# Minibinder mutations at the surface of a bacterial DUF3253 domain

The binder covers a mostly helical surface of a bacterial DUF3253 domain-containing protein, where a patch of tryptophan, proline and valine is bordered by acidic loop residues and arginines. The 87-residue minibinder meets this surface with its second and third helices. All structures and binding outcomes here are predictions from computer models, not measurements.

Target: MHPSDPQIEAALLALIAQRGHRASACPSEVARALSPDDWPVLMPRVRQVAGQLAQSGMLDISQGGQSVSPSTLPHGPWKGPIRVRLPRAT

Starting binder: HGRATRLLARLTRMTLAKARRSRDRDERDLLFGIYEVLARKLRRARRARDPRRKRRILATMALIIFTQVGDDPAIRRVLDRARRALR

Co-folded model of the target and the binder:
């Protein structure tokens, strides 16, 4: 079964809601849940959907402990792991 | 597809080595997970009797490596050779 972008979005939002405001999560948890045997194949789409959600203010992305600007998403190559969390917007 | 298989086997080992020397726990965990998938796919590719299925598995491995570790110059050099061998 091939996960759809709405399924990825719903899984990302559920994951960060489960973790709460004090924690972040690795988006590979979504890929592993949706496609356990081939999860690395799904990672570019998971990162792209996470970037789209960040651009709309629905989650925050960090890398190396630093927030990633939404303007660099999803178009730049991601070097290394990212983490996602509930937004701490104003 | 003998040369492509050998190059992707080398890339699989390089991914493991990269995981082992990573100082970042998140990166190390991600790379180990990627290695496990690559190792399983390599075994399936070696056992595949259908050349088209074998090629698809090897091409999927190349895609995973390109998207997940393709910015590493040493990996990129071997990957380019593997992709040429798959054509």
């Amino acid at each position: 079964m091939h996960p759809s972008d709405p399924q990825i979005e719903a899984a990302l939002l559920a994951l960060i809601a489960q973790r709460g405001h004090r924690a972040s999560a690795c988006p590979s948890e979504v890929a592993r849940a949706l496609s356990p045997d081939d999860w690395p194949v799904l990672m570019p789409r998971v990162r792209q959907v996470a970037g789209q959600l960040a651009q709309s203010g629905m989650l925050d992305i960090s890398q190396g402990g630093q927030s990633v600007s939404p303007s660099t998403l999803p178009h730049g190559p991601w070097k290394g792991p990212i983490r996602v969390r509930l937004p701490r917007a104003t | 597809h003998g040369r492509a298989t050998r190059l992707l086997a080398r890339l699989t080992r390089m991914t493991l080595a990269k995981a082992r020397r990573s100082r970042d726990r998140d990166e190390r965990d991600l790379l180990f997970g990627i290695y496990e998938v690559l190792a399983r796919k390599l075994r399936r590719a070696r056992r595949a009797r259908d050349p088209r299925r074998k090629r698809r598995i090897l091409a999927t491995m190349a895609l995973i490596i390109f998207t997940q570790v393709g910015d590493d110059p040493a990996i990129r050099r071997v990957l380019d050779r593997a992709r040429r061998a798959l054509r």

In the starting model, the binder's Leu30, Ile34, Val37 and Ile64 cover the patch formed by target Trp39, Pro40 and Val41. Each trial mutates the baseline, the best design up to that point, and is compared with it.

## Helix 3 and the acidic loop

Trial 1 introduces G2M/T67S, and this variant is predicted to bind better. Binder position 2, in helix 1, has no stable target contact before or after. In helix 3, Thr67 rests against target Pro44, whereas the smaller Ser67 only grazes Pro40 and Pro44, and the binder's Gln68 now packs against target Met43. Losing a methyl group may let the helix settle differently, but neither mutation is tested alone. Both enter the baseline.

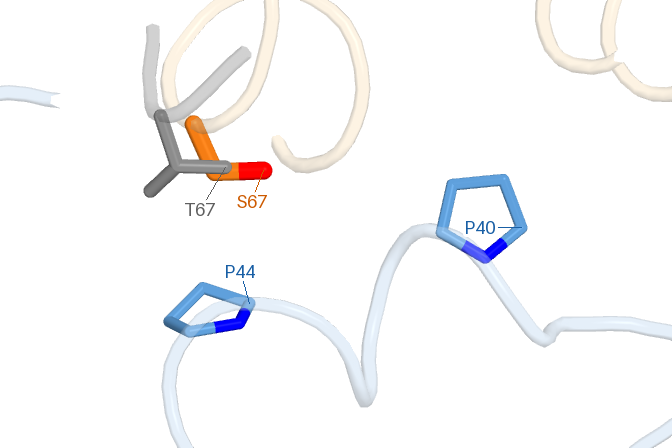
T67S near target Pro40 and Pro44, with the old side chain gray, the new one orange and target residues blue. These views use one predicted model apiece and draw its polar contacts as dashes; the text counts only contacts that most of the models share.

Trial 2, R40G, is predicted to bind the target more loosely. The binder's Arg40, in helix 2, hydrogen-bonds to the backbone of target Asp37, while glycine makes no lasting contact. The missing bond is a likely cause, and glycine also tends to destabilize helices. Arg40 stays.

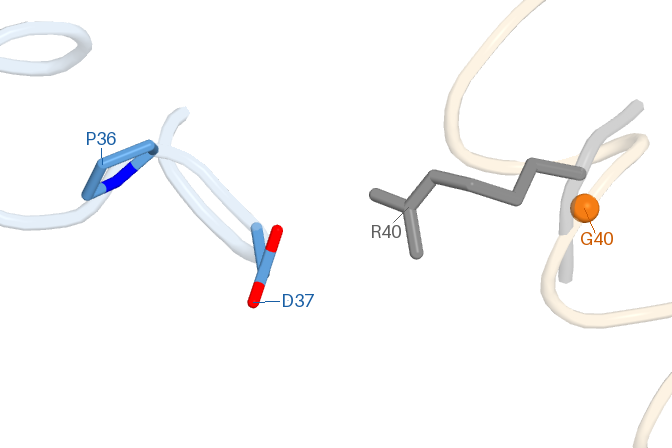
R40G beside target Pro36 and Asp37.

Trial 3 assesses K41R, whose computed binding is far weaker than the baseline's. Lysine and arginine at this helix 2 position both form a salt bridge with target Asp38, and the binder's Asp26 even gains packing against target Arg83. The contacts do not explain the drop, but charge alone is evidently not enough. Lys41 is retained.

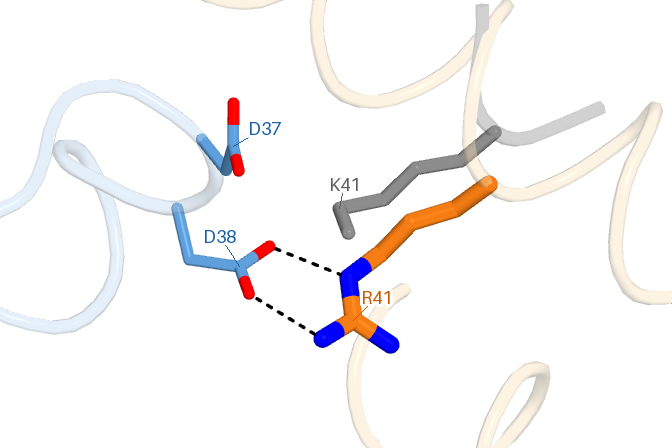
K41R beside target Asp37 and Asp38.

Carrying L63Q/F66T in trial 4, the binder improves in predicted binding. Both mutations replace hydrophobic helix 3 residues with polar ones. Position 63 brushes target Val41 before and after, position 66 stays clear of the target, and the binder's Gln68 loses its packing on target Met43. These contacts offer no reason for the gain, and the pair is carried forward together.

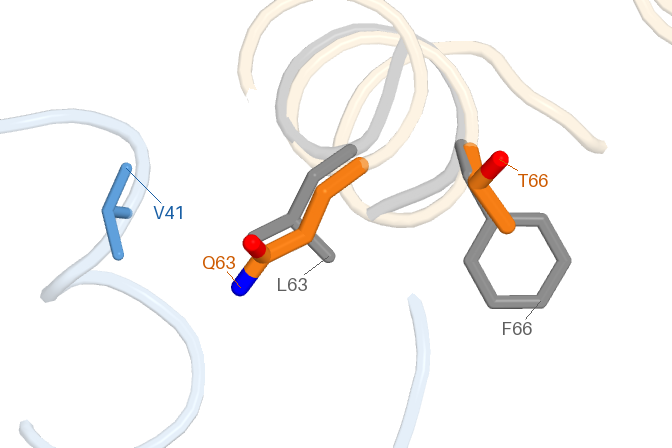
L63Q/F66T with target Val41.

## The charged borders

For the D26E/R40Q variant in trial 5, the modeled interface binds worse. The longer Glu26 in the binder's helix 2 keeps the salt bridge to target Arg83, but packs against that arginine instead of Pro81. The binder's neutral Gln40 loses the backbone hydrogen bond, packing and salt bridge that Arg40 makes with target Asp37 in this baseline. That loss echoes R40G, though either mutation could contribute. Neither is kept.

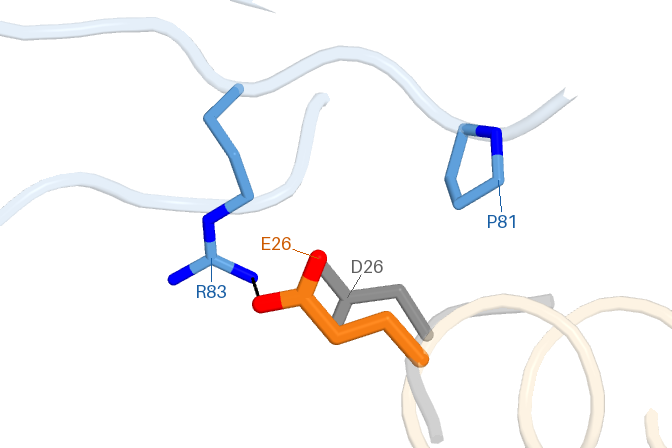
D26E beside target Pro81 and Arg83.

In trial 6, Q68E is predicted to tighten binding. The binder's Gln68, in helix 3, only skims target Pro40, Met43, Pro44 and Arg47, whereas Glu68 packs against Met43 and forms a salt bridge with Arg47. Glutamate has nearly the same shape as glutamine, so the gain probably comes from placing a negative charge within reach of the arginine. Q68E joins the baseline.

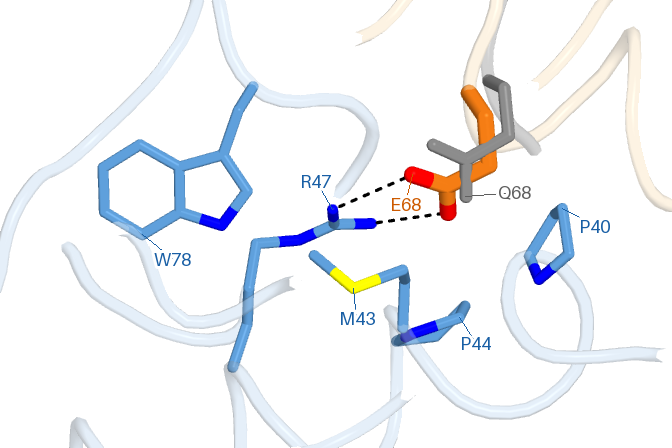
Q68E among target Pro40, Met43, Pro44, Arg47 and Trp78.

Trial 7 examines T60Y/E68D, and its expected binding is much weaker. The binder's shorter Asp68 still pairs with target Arg47 but no longer packs on Met43. Also in helix 3, Tyr60 loses the light touch of Thr60 on target Val41, and in helix 2, Leu30 leaves target Cys26. Side-chain length may matter at position 68, but the tyrosine's effect cannot be separated out. Both are discarded.

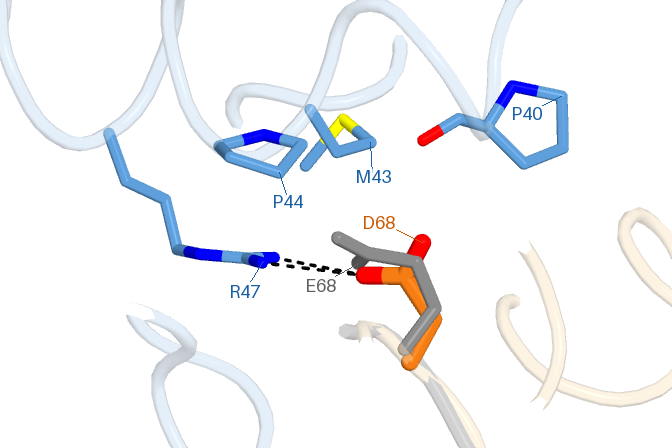
E68D with target Pro40, Met43, Pro44 and Arg47.

With K41E in trial 8, the binder is severely impaired in predicted binding. The salt bridge to target Asp38 disappears and the binder shifts position. Its Asp26 leaves target Pro81, while its Ser67 hydrogen-bonds to target Arg47 and its Asp71 meets target Lys79. Repulsion between the new carboxylate and the acidic loop plausibly drives the movement, and the new contacts do not compensate. Lys41 remains.

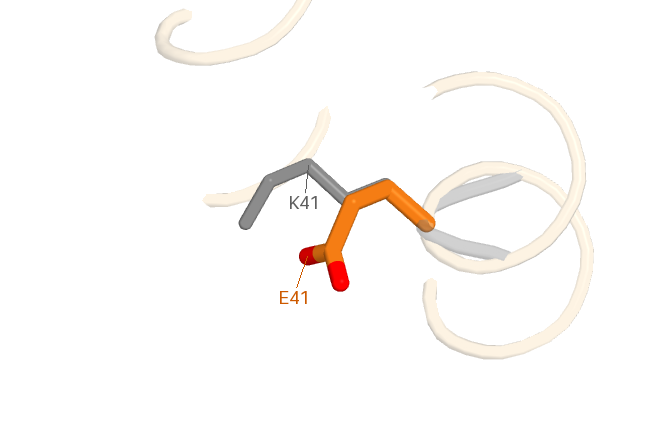
K41E, with the old binder laid onto the new pose and no target residue close enough to be drawn.

The D26Y/E68Y variant of trial 9 is predicted to bind far worse. The binder's Tyr26 lies against target Pro81 and Arg83, and its Tyr68 packs on target Pro40 and Met43 while hydrogen-bonding to the Pro40 backbone. Neither can maintain the salt bridge of the acid it replaces. The binder's Leu30 also loses target Cys26, and its Arg40 loses the bond to the target Asp37 backbone. Aromatic packing seems a poor exchange for these charge pairs, and the baseline stands.

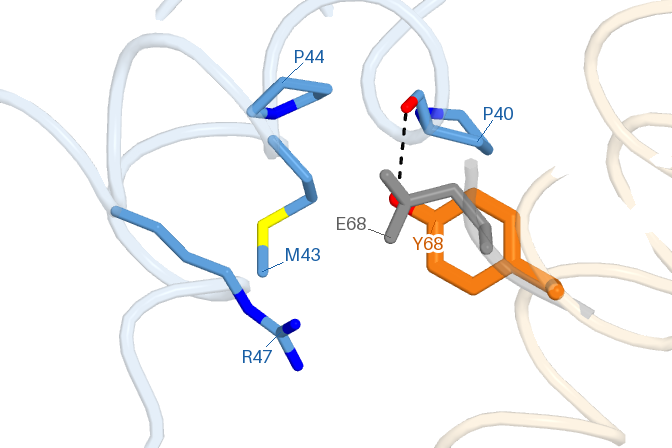
E68Y with target Pro40, Met43, Pro44 and Arg47.

## Helix 2 along Trp39 and Pro81

Trial 10, V37I, is predicted to bind about as tightly as the baseline. The binder's Ile37 preserves valine's packing on target Trp39 and Pro40 and also reaches Asp37, with which the binder's Arg40 trades its backbone hydrogen bond for a salt bridge. The site appears to accept an extra carbon without rewarding it, so Val37 stays.

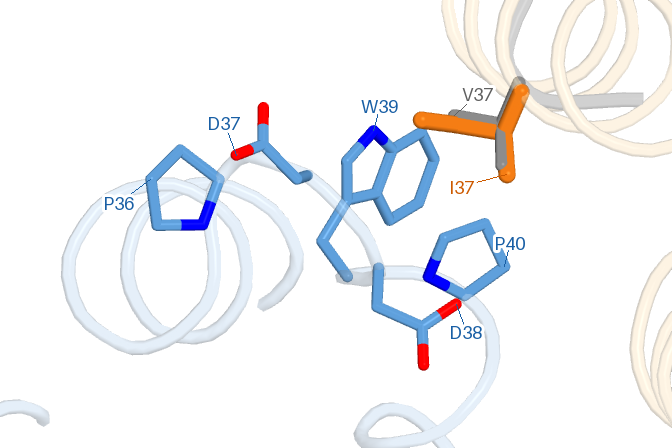
V37I beside target Pro36, Asp37, Asp38, Trp39 and Pro40.

Trial 11 tests E27I/R40W, and computed binding falls far below the baseline's. The binder's Ile27 packs on target Pro81 as glutamate does, but its Trp40 gives up the hydrogen bond to target Asp37 and only grazes Asp38. The binder's Asp26 loses target Pro81, while its Ser67 and Asp71 pick up contacts with target Arg47, Gly80 and Lys79. Given the earlier trials, removing Arg40 is a plausible cause, although it is not isolated here. Neither mutation is adopted.

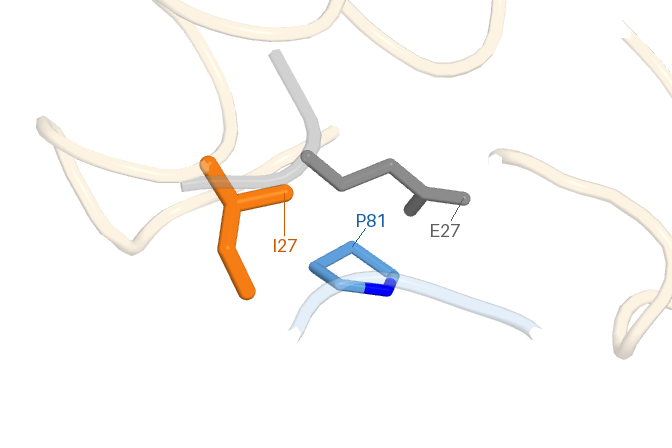
E27I beside target Pro81.

Carrying E27A in trial 12, the binder is essentially unchanged in predicted binding. Its Ala27 still packs against target Pro81, which suggests that this contact needs only the base of the side chain and not the carboxylate. With nothing gained, Glu27 is kept.

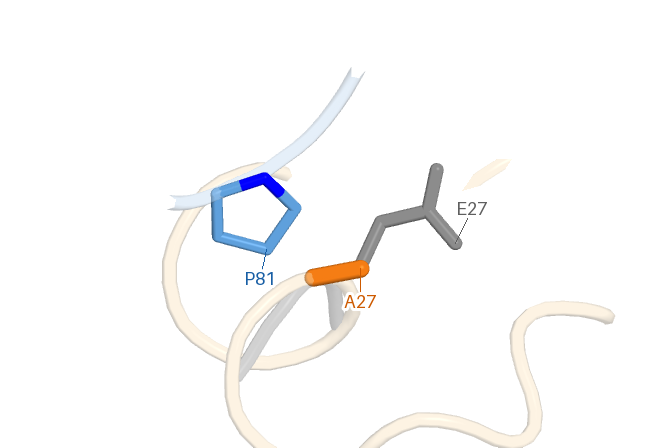
E27A beside target Pro81.

For L30V/V37K in trial 13, the modeled interface binds much worse. The binder's Leu30 spans target Cys26, Trp39 and Pro81, but the shorter valine reaches only Cys26. The binder's Lys37 keeps target Pro40 and hydrogen-bonds to the Asp37 backbone, yet leaves Trp39. Binder Asp26 loses Pro81 and binder Arg40 loses its hydrogen bond, despite new helix 3 contacts with target Gly80 and Arg47. Both mutations withdraw packing from the target's tryptophan, a likely shared cost, and both are dropped.

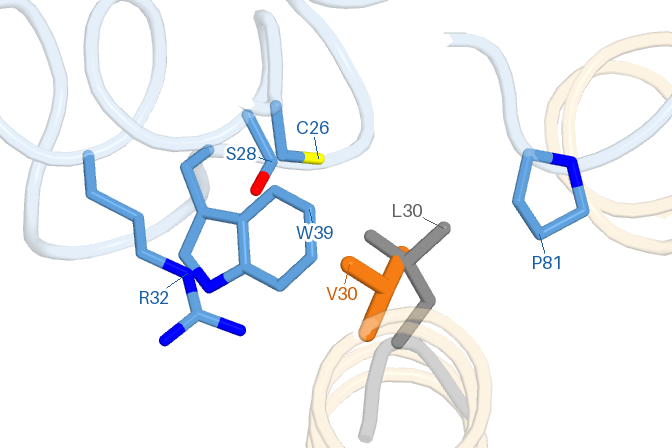
L30V with target Cys26, Ser28, Arg32, Trp39 and Pro81.

Trial 14, L30W, is predicted to loosen binding. The binder's Trp30 retains leucine's partners and adds target Ser28 and Met43, but its neighbor Asp26 loses target Pro81. The larger ring may prop this end of helix 2 away from the surface, so broader contact need not mean a better fit. Leu30 stays.

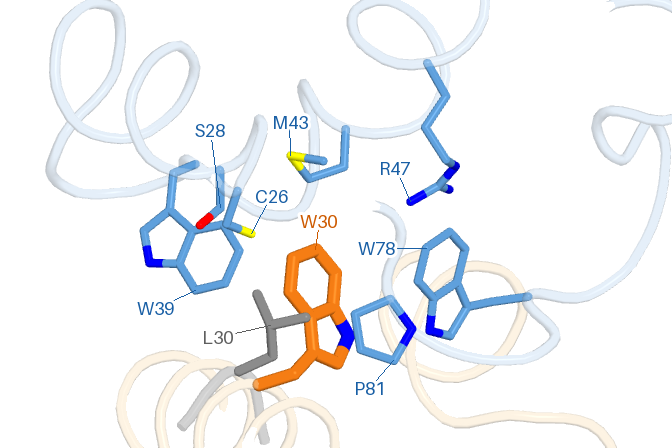
L30W among target Cys26, Ser28, Trp39, Met43, Arg47, Trp78 and Pro81.

## Around Met43 and Arg32

Trial 15 assesses E68Y alone, and its predicted binding is far weaker than the baseline's. The binder's Tyr68 again packs on target Pro40 and Met43 and bonds to the Pro40 backbone, while the salt bridge to Arg47 disappears and the binder's Leu30 loses target Cys26. This mutation thus suffices for a large drop like that in trial 9, probably through lost charge and added bulk. Glu68 is retained.

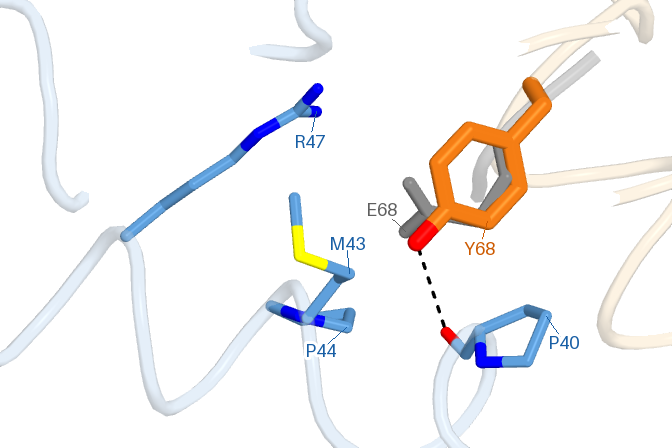
E68Y beside target Pro40, Met43, Pro44 and Arg47.

With G33W in trial 16, the binder is strongly impaired in computed binding. Gly33, in its helix 2, lies just within reach of target Arg32 and Trp39. Tryptophan packs against both, but the binder's Asp26, Leu30 and Ile34 lose target Pro81, Cys26 and Pro40, respectively. The ring seems to act as a wedge where glycine allows a close approach, and it is not kept.

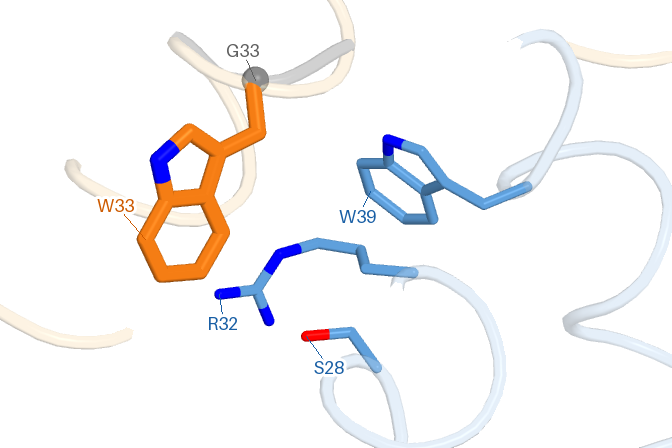
G33W near target Ser28, Arg32 and Trp39.

The K41A/E68Y variant of trial 17 is predicted to bind far worse. The binder's Ala41 cannot pair with target Asp38, and its Tyr68 again exchanges the Arg47 salt bridge for contacts with target Pro40 and Met43. Binder Leu30 loses target Cys26 and Pro81, and binder Arg40 loses its hydrogen bond. Because E68Y alone is so costly, the alanine's share is unknown. Both are set aside.

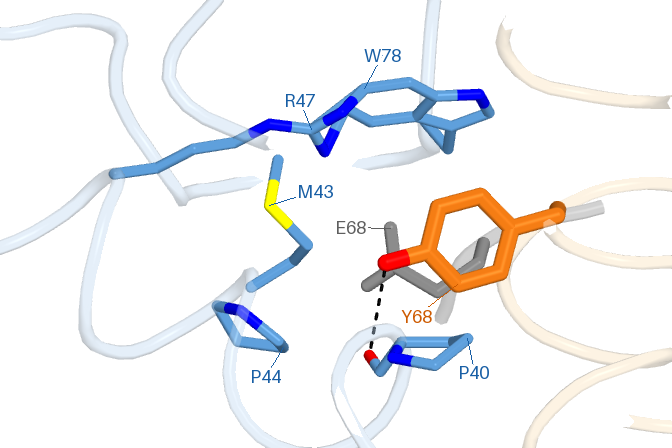
E68Y with target Pro40, Met43, Pro44, Arg47 and Trp78.

In trial 18, D24N/D29A is expected to bind much like the baseline. Binder position 24, in a loop, stays in faint contact with target Pro81, as does position 29, in helix 2, with target Arg32. These peripheral charges appear to contribute little, and the baseline is unchanged.

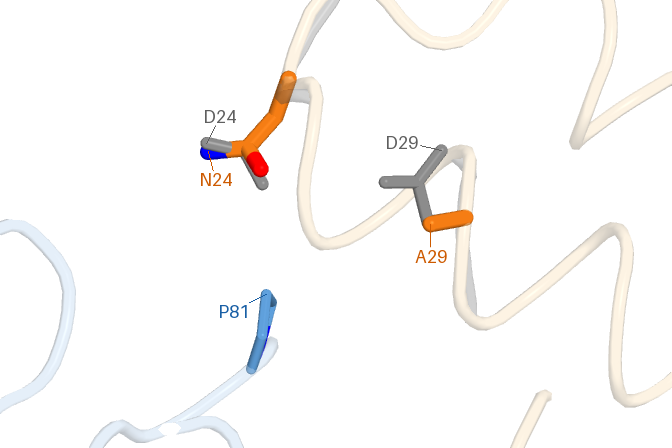
D24N/D29A with target Pro81.

## What the target wants from a binder

The best design is that of trial 6, carrying G2M/L63Q/F66T/T67S/Q68E. It has a confidently modeled interface and is predicted to bind far better than the starting binder.

Final binder: HMRATRLLARLTRMTLAKARRSRDRDERDLLFGIYEVLARKLRRARRARDPRRKRRILATMAQIITSEVGDDPAIRRVLDRARRALR

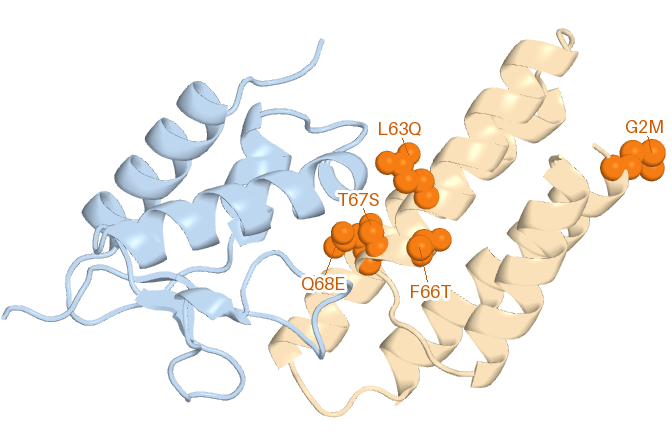
The whole final complex, with the target pale blue, the binder pale orange and side chains that differ from the start as orange spheres.

The predictions favor medium-sized aliphatic side chains at the center. The binder's Leu30 bridges target Cys26, Trp39 and Pro81, its Ile34 and Val37 cover Trp39 and Pro40, and its Ile64 covers Pro40 and Val41, although positions 34 and 64 are untested. Isoleucine serves equally at binder position 37, as does alanine at 27.

Around this center, the models favor complementary polar partners: binder Asp26 for target Arg83, Arg40 for the Asp37 backbone, Lys41 for Asp38, and Glu68 for Arg47 and Met43. Support for Asp26 comes only from paired mutations, whereas Q68E is the one predicted gain traced to a single change.

The predictions argue against bulky aromatics at binder positions 30, 33 and 68, against removing Arg40, and against replacing Lys41, even with arginine. Side chains that add contacts while displacing their neighbors or giving up a salt bridge tend to fare poorly in these models.